# Side-chain replacements in an antibody against a NUDIX domain-containing protein

The target was a NUDIX domain-containing protein, possibly a single domain of it. The antibody Fv was modelled against a site made of β-strands and nearby helices and loops, where nonpolar and charged residues lay side by side.

Target sequence: MNSRTIVSAIIEKDNKLLFGRKSPNIGPYPNTWHLLGGGMKKNETFESAVRREVKEEANIDVEIIEKVGVDEDDEPNKHGQLTHYIFHVYKVRYISGEIKPGDDITELKWIDKDKINELDLCRPSKKLFSD

Starting Fv: VH: EVQLVESGGGLVQPGGSLRLSCAASGFNLSSDNLHWVRQAPGKGLEWVGWIRPEYKRRNYADSVKGRFTISADTSKNTAYLQMNSLRAEDTAVYYCARDVMDSEKGRNIAGVLGYWGQGTLVTVSS VL: DIQMTQSPSSLSASVGDRVTITCRASQDTRNEEAWYQQKPGKAPKLLIYSANQLQSGVPSRFSGSGSGTDFTLTISSLQPEDFATYYCQQSFGVLTTFGQGTKVEIK

Predicted starting complex, target first:
Amino acid sequence: MNSRTIVSAIIEKDNKLLFGRKSPNIGPYPNTWHLLGGGMKKNETFESAVRREVKEEANIDVEIIEKVGVDEDDEPNKHGQLTHYIFHVYKVRYISGEIKPGDDITELKWIDKDKINELDLCRPSKKLFSD
Amino acid sequence: EVQLVESGGGLVQPGGSLRLSCAASGFNLSSDNLHWVRQAPGKGLEWVGWIRPEYKRRNYADSVKGRFTISADTSKNTAYLQMNSLRAEDTAVYYCARDVMDSEKGRNIAGVLGYWGQGTLVTVSS
Amino acid sequence: DIQMTQSPSSLSASVGDRVTITCRASQDTRNEEAWYQQKPGKAPKLLIYSANQLQSGVPSRFSGSGSGTDFTLTISSLQPEDFATYYCQQSFGVLTTFGQGTKVEIK
Repeated sequence: MNSRTIVSAIIEKDNKLLFGRKSPNIGPYPNTWHLLGGGMKKNETFESAVRREVKEEANIDVEIIEKVGVDEDDEPNKHGQLTHYIFHVYKVRYISGEIKPGDDITELKWIDKDKINELDLCRPSKKLFSD
Repeated sequence: EVQLVESGGGLVQPGGSLRLSCAASGFNLSSDNLHWVRQAPGKGLEWVGWIRPEYKRRNYADSVKGRFTISADTSKNTAYLQMNSLRAEDTAVYYCARDVMDSEKGRNIAGVLGYWGQGTLVTVSS
Repeated sequence: DIQMTQSPSSLSASVGDRVTITCRASQDTRNEEAWYQQKPGKAPKLLIYSANQLQSGVPSRFSGSGSGTDFTLTISSLQPEDFATYYCQQSFGVLTTFGQGTKVEIK
């Protein structure tokens, strides 16, 4: 089974978190809301990857608060191959910029922390935000 | 003055259940990672699992997954380890532990255990 | 899972000796590696984190080195209070794991 390491960003602005959604045919967790993030570039730190992915996917700048932890999940990739994903999860704070979907993201949404359970979350985000 | 105090250890029969408590003081449990680590008599350290209470995020070692549950009551600043279907190999001293604070950066270092309780003994025997 | 293998399992040394303990990870840890000291009947105590960062209050005779998969704890001049068991740990993987321990005994 393929294995892939990615970063995920819990993006905070005031009492809200930012989520994204991809087109139905792109990547793991189709048609669900997920944290922004993605793979690492050569010689890239996790923190650099977090800032870069957030900028690419949402056009905003963020400040790293801390690493929350490491999560895993198995899901078919965009080619249908079952993949073991390893998520390095970071808590980050919004600094500047107007959100604008980029890369594979088609929709972005700031969600009040108390309303996150109303979203159709991908499996890793369900684990992270479930009561 | 970070303190962690485990309680609830004791003697239990195989197949039984026991709940351990970790009372925290000197910090707010809700925004920190709390870990359970165990040590069988005469053996090394084995990480059991962790919780990030503000996100209800938790994970477990394969040896306990499905049998143990970590939870927290942030109003009491207390974490819990619920142990079910106990086996003889679960006999150990159980520690709770918290991520270290890097004083220069002013942030926790995830998964590095800077603060430990005194431990509580769980004995699983007929 | 990332396995941590310590060497040696035990050693005998005298006060004043230089002691080295090695730890090998089965996979790259991105230097998220730590060292702990444990004395009988006590909880472990953090010595080194991030492979080479000395924890506050830990004597400077302790040092960590290495990167990726290979790590070393060094005690430059062993003191009577350093006779203990030492554990390495990785915190990079989904599951945090410890080495099996190295017992440092008086010769």

Every structure and outcome here was predicted, with no affinity measurement to back it. Numbering runs sequentially along each chain rather than following an antibody scheme.

At the start, heavy-chain CDR-H2 lay across target I10, V68, D71 and L128, while CDR-H3 reached target E47 and K67. The light-chain loops met target F46, K67, V70, E72 and H88.

## 1. Heavy-chain Y55A

With heavy-chain Y55A, the mutant ranked far lower than the starting design. This CDR-H2 tyrosine had rested against target I10, V68, L128 and F129 and hydrogen-bonded to E12. The mutant could not be placed reliably, so its contacts were unknown, but a methyl group was probably too small to cover that hydrophobic patch.

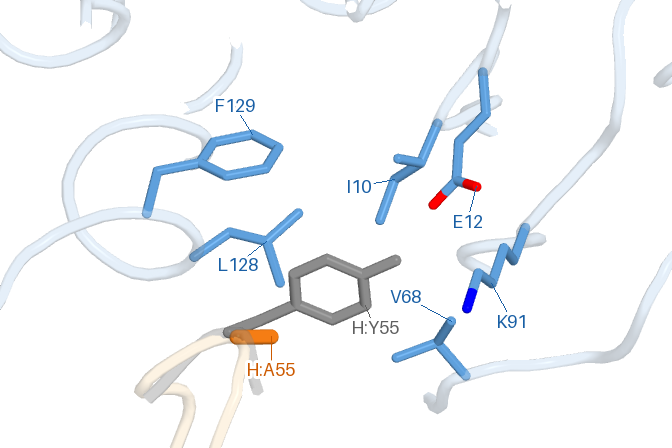
Heavy-chain Y55A is overlaid on the earlier pose, with the old side chain gray, the new one orange and target I10, E12, V68, L128 and F129 blue. Dashes in these pictures mark polar contacts in a single prediction; some don't hold up in repeat predictions, and the text doesn't count them.

## 2. Heavy-chain Y55M and R57L

Pairing heavy-chain Y55M and R57L left computed binding about the same, so the starting design stayed. Methionine still touched target I10, V68 and L128, but lost F129 and the E12 hydrogen bond. Leucine kept arginine's packing against target D71 and L128 without its salt bridge to D71. Both replacements may have been tolerated, or their effects may have cancelled.

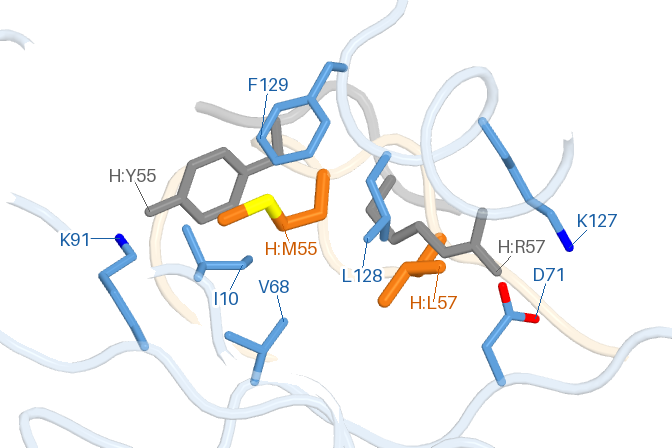
Heavy-chain Y55M and R57L appear with target I10, V68, D71, L128 and F129.

## 3. Heavy-chain K56D

The calculation disfavored heavy-chain K56D. Both side chains at this CDR-H2 position lay against target S130 and D131, but aspartate brought a negative charge close to that of D131. Repulsion was the likely cost.

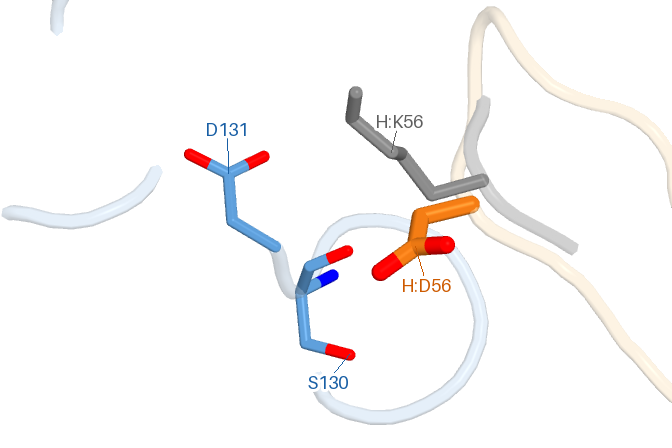
Heavy-chain K56D is shown beside target S130 and D131.

## 4. Heavy-chain A110F

Computed binding went up with heavy-chain A110F, making this the best design so far. The CDR-H3 alanine had touched only target K67, whereas phenylalanine extended along the strand over K67, V68, G69 and V70. Elsewhere, the backbone of heavy-chain N108 gained a hydrogen bond to target E66, and heavy-chain N33 lost its bond to the target V68 backbone. The ring's broader coverage plausibly explained the gain.

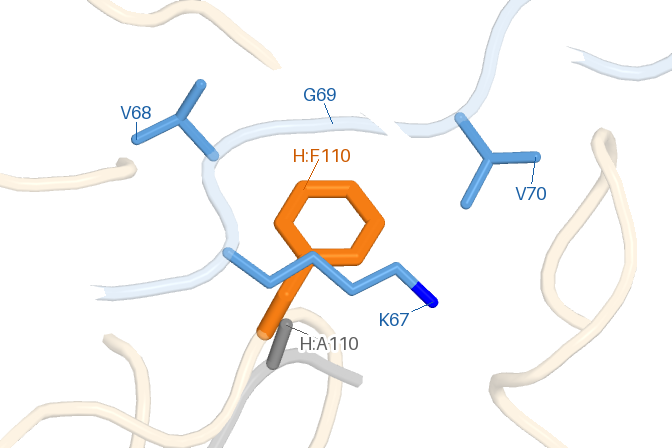
Heavy-chain A110F is drawn with target K67, V68, G69 and V70.

## 5. Heavy-chain N108K

Adding heavy-chain N108K made little difference to the ranking, and the A110F design was retained. In CDR-H3, a backbone hydrogen bond to target E66 gave way to lysine packing and a salt bridge with that residue. Meanwhile, heavy-chain R107 lost its packing against target E66, and heavy-chain F110 left target V70. These losses may have offset the new charge pair.

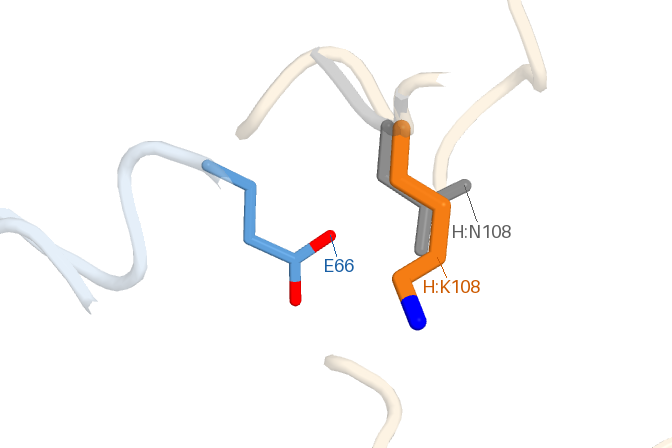
Heavy-chain N108K appears next to target E66.

## 6. Heavy-chain W50F and Y55Q

The mutant carrying heavy-chain W50F and Y55Q ranked lower than the best design so far. Tryptophan had covered target G69, while the smaller phenylalanine only grazed V68. Tyrosine, which by now lay against target I10, E12, L17 and K91, gave way to a glutamine with faint contacts and no E12 hydrogen bond. Heavy-chain F110 also lost target V70. Thinner packing probably hurt, though neither replacement could be singled out.

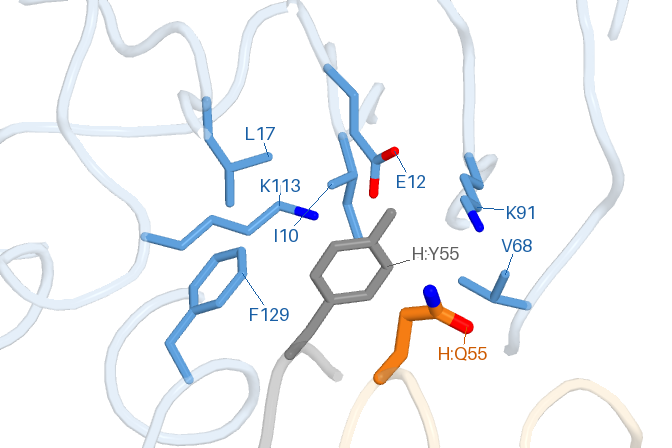
Heavy-chain Y55Q is shown among target I10, E12, L17, V68 and K91.

## 7. Heavy-chain R107I and light-chain F92W

Together, heavy-chain R107I and light-chain F92W brought computed binding down. The CDR-H3 arginine had formed a salt bridge with target E47 and a hydrogen bond to the I65 backbone. Isoleucine could make neither and hardly reached the target, and heavy-chain N108 also lost its bond to target E66. In CDR-L3, tryptophan kept phenylalanine's contacts with target F46 and H88. That pointed toward the missing arginine as the cause, although it was not tested separately.

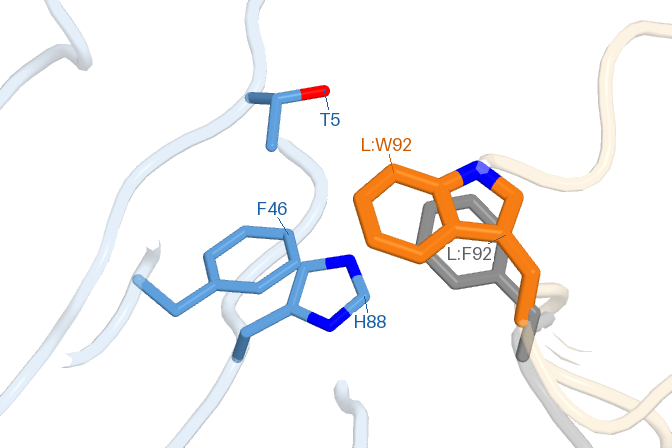
Light-chain F92W is drawn with target T5, F46 and H88.

## 8. Heavy-chain E54N and Y55T

Heavy-chain E54N with Y55T was strongly disfavored by the calculation. The glutamate had paired with target K91, despite sitting near the like-charged E12, and the tyrosine had supplied broad packing. No dependable model of the complex emerged. Removing both a charge and a ring may have left CDR-H2 poorly anchored.

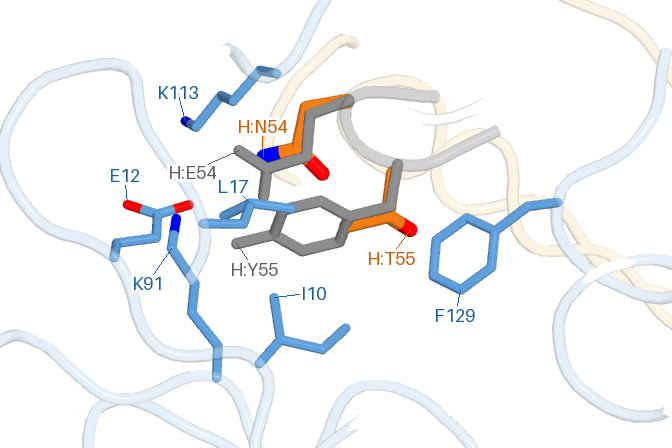
Heavy-chain E54N and Y55T are superimposed on the earlier pose near target I10, E12, L17 and K91.

## 9. Heavy-chain Y55V

On its own, heavy-chain Y55V ranked lower. Valine kept the contact with target I10 but lost E12, L17 and K91, although heavy-chain E54 now leaned on target K91. Nonpolar character alone seemed insufficient here. Reach probably mattered too, consistent with the alanine and methionine mutants.

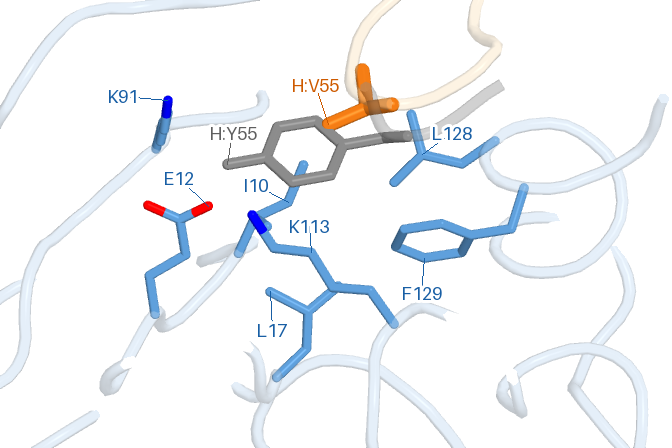
Heavy-chain Y55V appears with target I10, E12, L17, K91 and L128.

## 10. Light-chain S91D

Computed binding went down with light-chain S91D. At this CDR-L3 position, serine and aspartate both merely brushed target K67, so the contacts did not explain the drop.

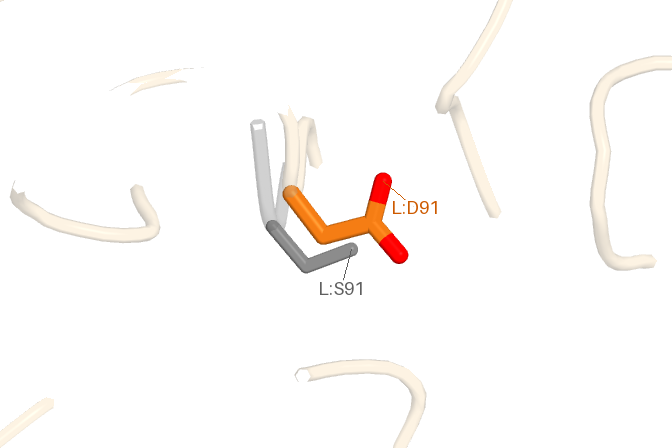
Light-chain S91D is shown with no target residue near enough to draw.

## 11. Light-chain G93E

The light-chain G93E mutant ranked far below the best design so far. Glycine had scarcely met target V70, and glutamate only skimmed V70 and I86. Farther away, light-chain E32 lost its salt bridge to target K67, heavy-chain R107 and N108 lost hydrogen bonds, and heavy-chain E54 and R107 approached like charges on the target. A bulky, charged residue in CDR-L3 may have shifted the wider interface.

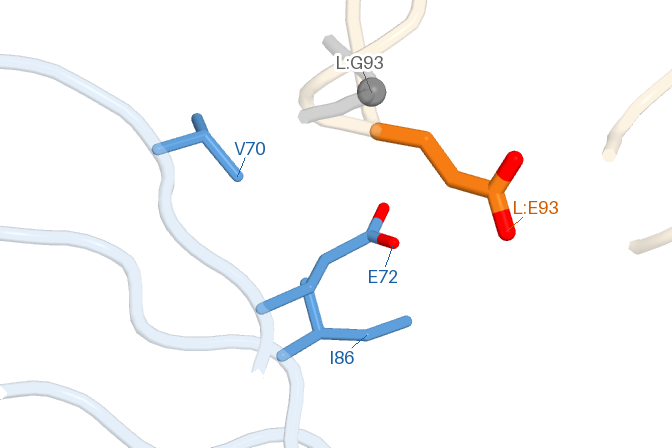
Light-chain G93E is drawn near target V70, E72 and I86.

## 12. Heavy-chain R57L

The calculation favored heavy-chain R57L, which joined A110F in the best design so far. Arginine had formed a salt bridge with target D71 and rested on L128 and F129. Leucine instead fitted against target V68, D71 and L128. Heavy-chain K56 and N59 gained hydrogen bonds to the target S130 backbone and E72, respectively, while heavy-chain N108 lost its backbone bond to target E66 and light-chain V94 left target V70.

Nonpolar packing and the new bonds apparently outweighed the salt bridge. This suggested that Y55M had masked a benefit in mutant 2, although that mutant also lacked A110F.

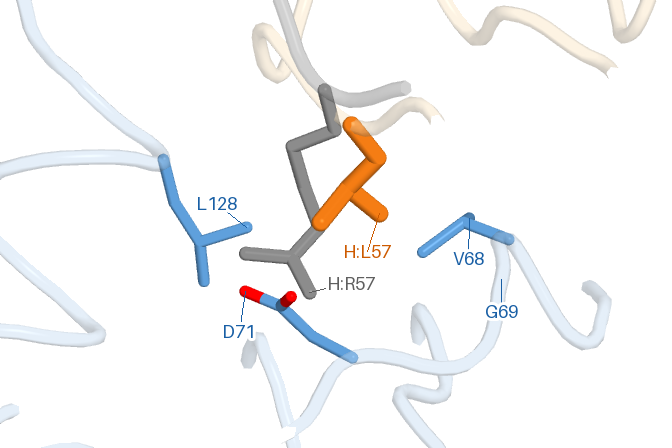
Heavy-chain R57L is shown with target V68, G69, D71 and L128, the old binder overlaid on the new pose.

## 13. Heavy-chain N108K and light-chain R30P

Combined, heavy-chain N108K and light-chain R30P ranked higher, and both were carried forward. Lysine turned a hydrogen bond with target E66 into a salt bridge. In CDR-L1, proline gave up arginine's hydrogen bond to the target E44 backbone and found no lasting contact. Heavy-chain N33 regained target V68 and light-chain V94 regained target V70. However, heavy-chain F110 lost target V70, and light-chain E32 and F92 lost their links to target K67 and H88.

Proline may have helped by stiffening its loop. Still, N108K had been neutral only in a design without R57L, so credit could not be assigned to either replacement.

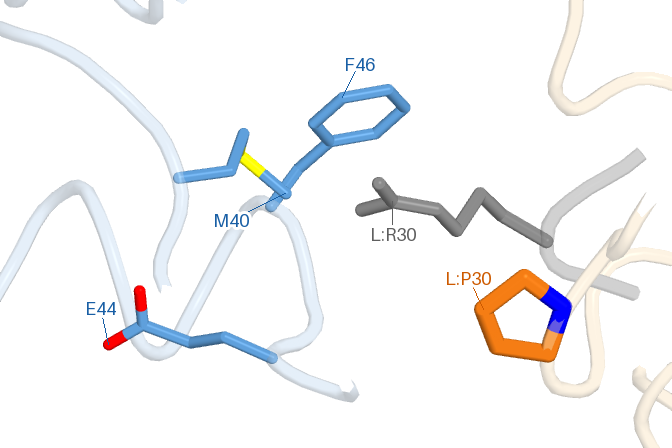
Light-chain R30P appears with target M40, E44 and F46.

## 14. Heavy-chain F110G and light-chain V94M

With heavy-chain F110G and light-chain V94M, computed binding went down. Glycine abandoned the ring's coverage of target K67, V68 and G69, leaving only a glancing contact with K67. Methionine kept valine's contacts with target V70 and I86 and added E72. Heavy-chain L57 also lost target V68, and heavy-chain R107 lost a hydrogen bond to the target I64 backbone. Given mutant 4, removing the ring was the likelier cause, though the pairing left this unproven.

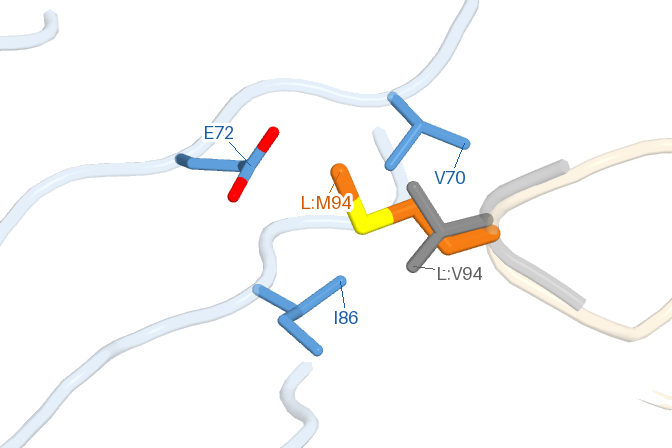
Light-chain V94M is drawn with target V70, E72 and I86.

## The final design and what the predictions favor

Mutant 13 was the best overall and ranked far higher than the start. It carried heavy-chain R57L, N108K and A110F, plus light-chain R30P.

Final Fv: VH: EVQLVESGGGLVQPGGSLRLSCAASGFNLSSDNLHWVRQAPGKGLEWVGWIRPEYKLRNYADSVKGRFTISADTSKNTAYLQMNSLRAEDTAVYYCARDVMDSEKGRKIFGVLGYWGQGTLVTVSS VL: DIQMTQSPSSLSASVGDRVTITCRASQDTPNEEAWYQQKPGKAPKLLIYSANQLQSGVPSRFSGSGSGTDFTLTISSLQPEDFATYYCQQSFGVLTTFGQGTKVEIK

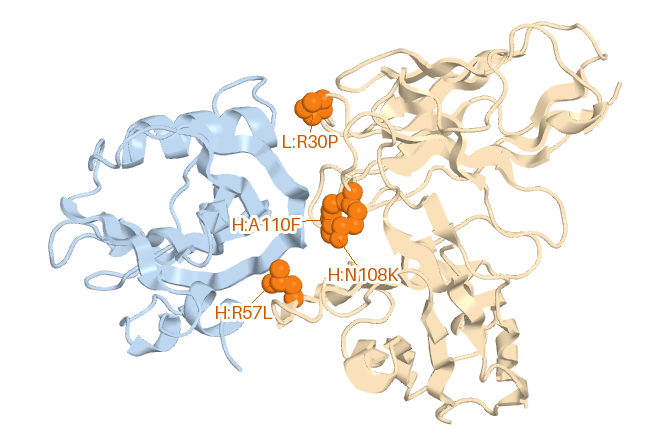
The whole final complex shows the target in pale blue, the binder in pale orange and the replaced side chains as orange spheres.

The predictions favor broad nonpolar coverage of the target strand around V68 and the neighboring I10 and L128. The clearest preferences were for phenylalanine at heavy-chain 110, leucine at heavy-chain 57 and a large, mostly nonpolar residue such as tyrosine at heavy-chain 55. Heavy-chain W50 and light-chain F92 and V94 extended that packing, though none was tested alone.

Around this core, the favored design matched charges: heavy-chain E54 with target K91, heavy-chain R107 with target E47 and heavy-chain K108 with target E66. A salt bridge alone did not guarantee a higher rank. The predictions argue against short side chains at heavy-chain 55 and 110, an acid at heavy-chain 56 beside target D131, and acids in place of the small light-chain S91 and G93.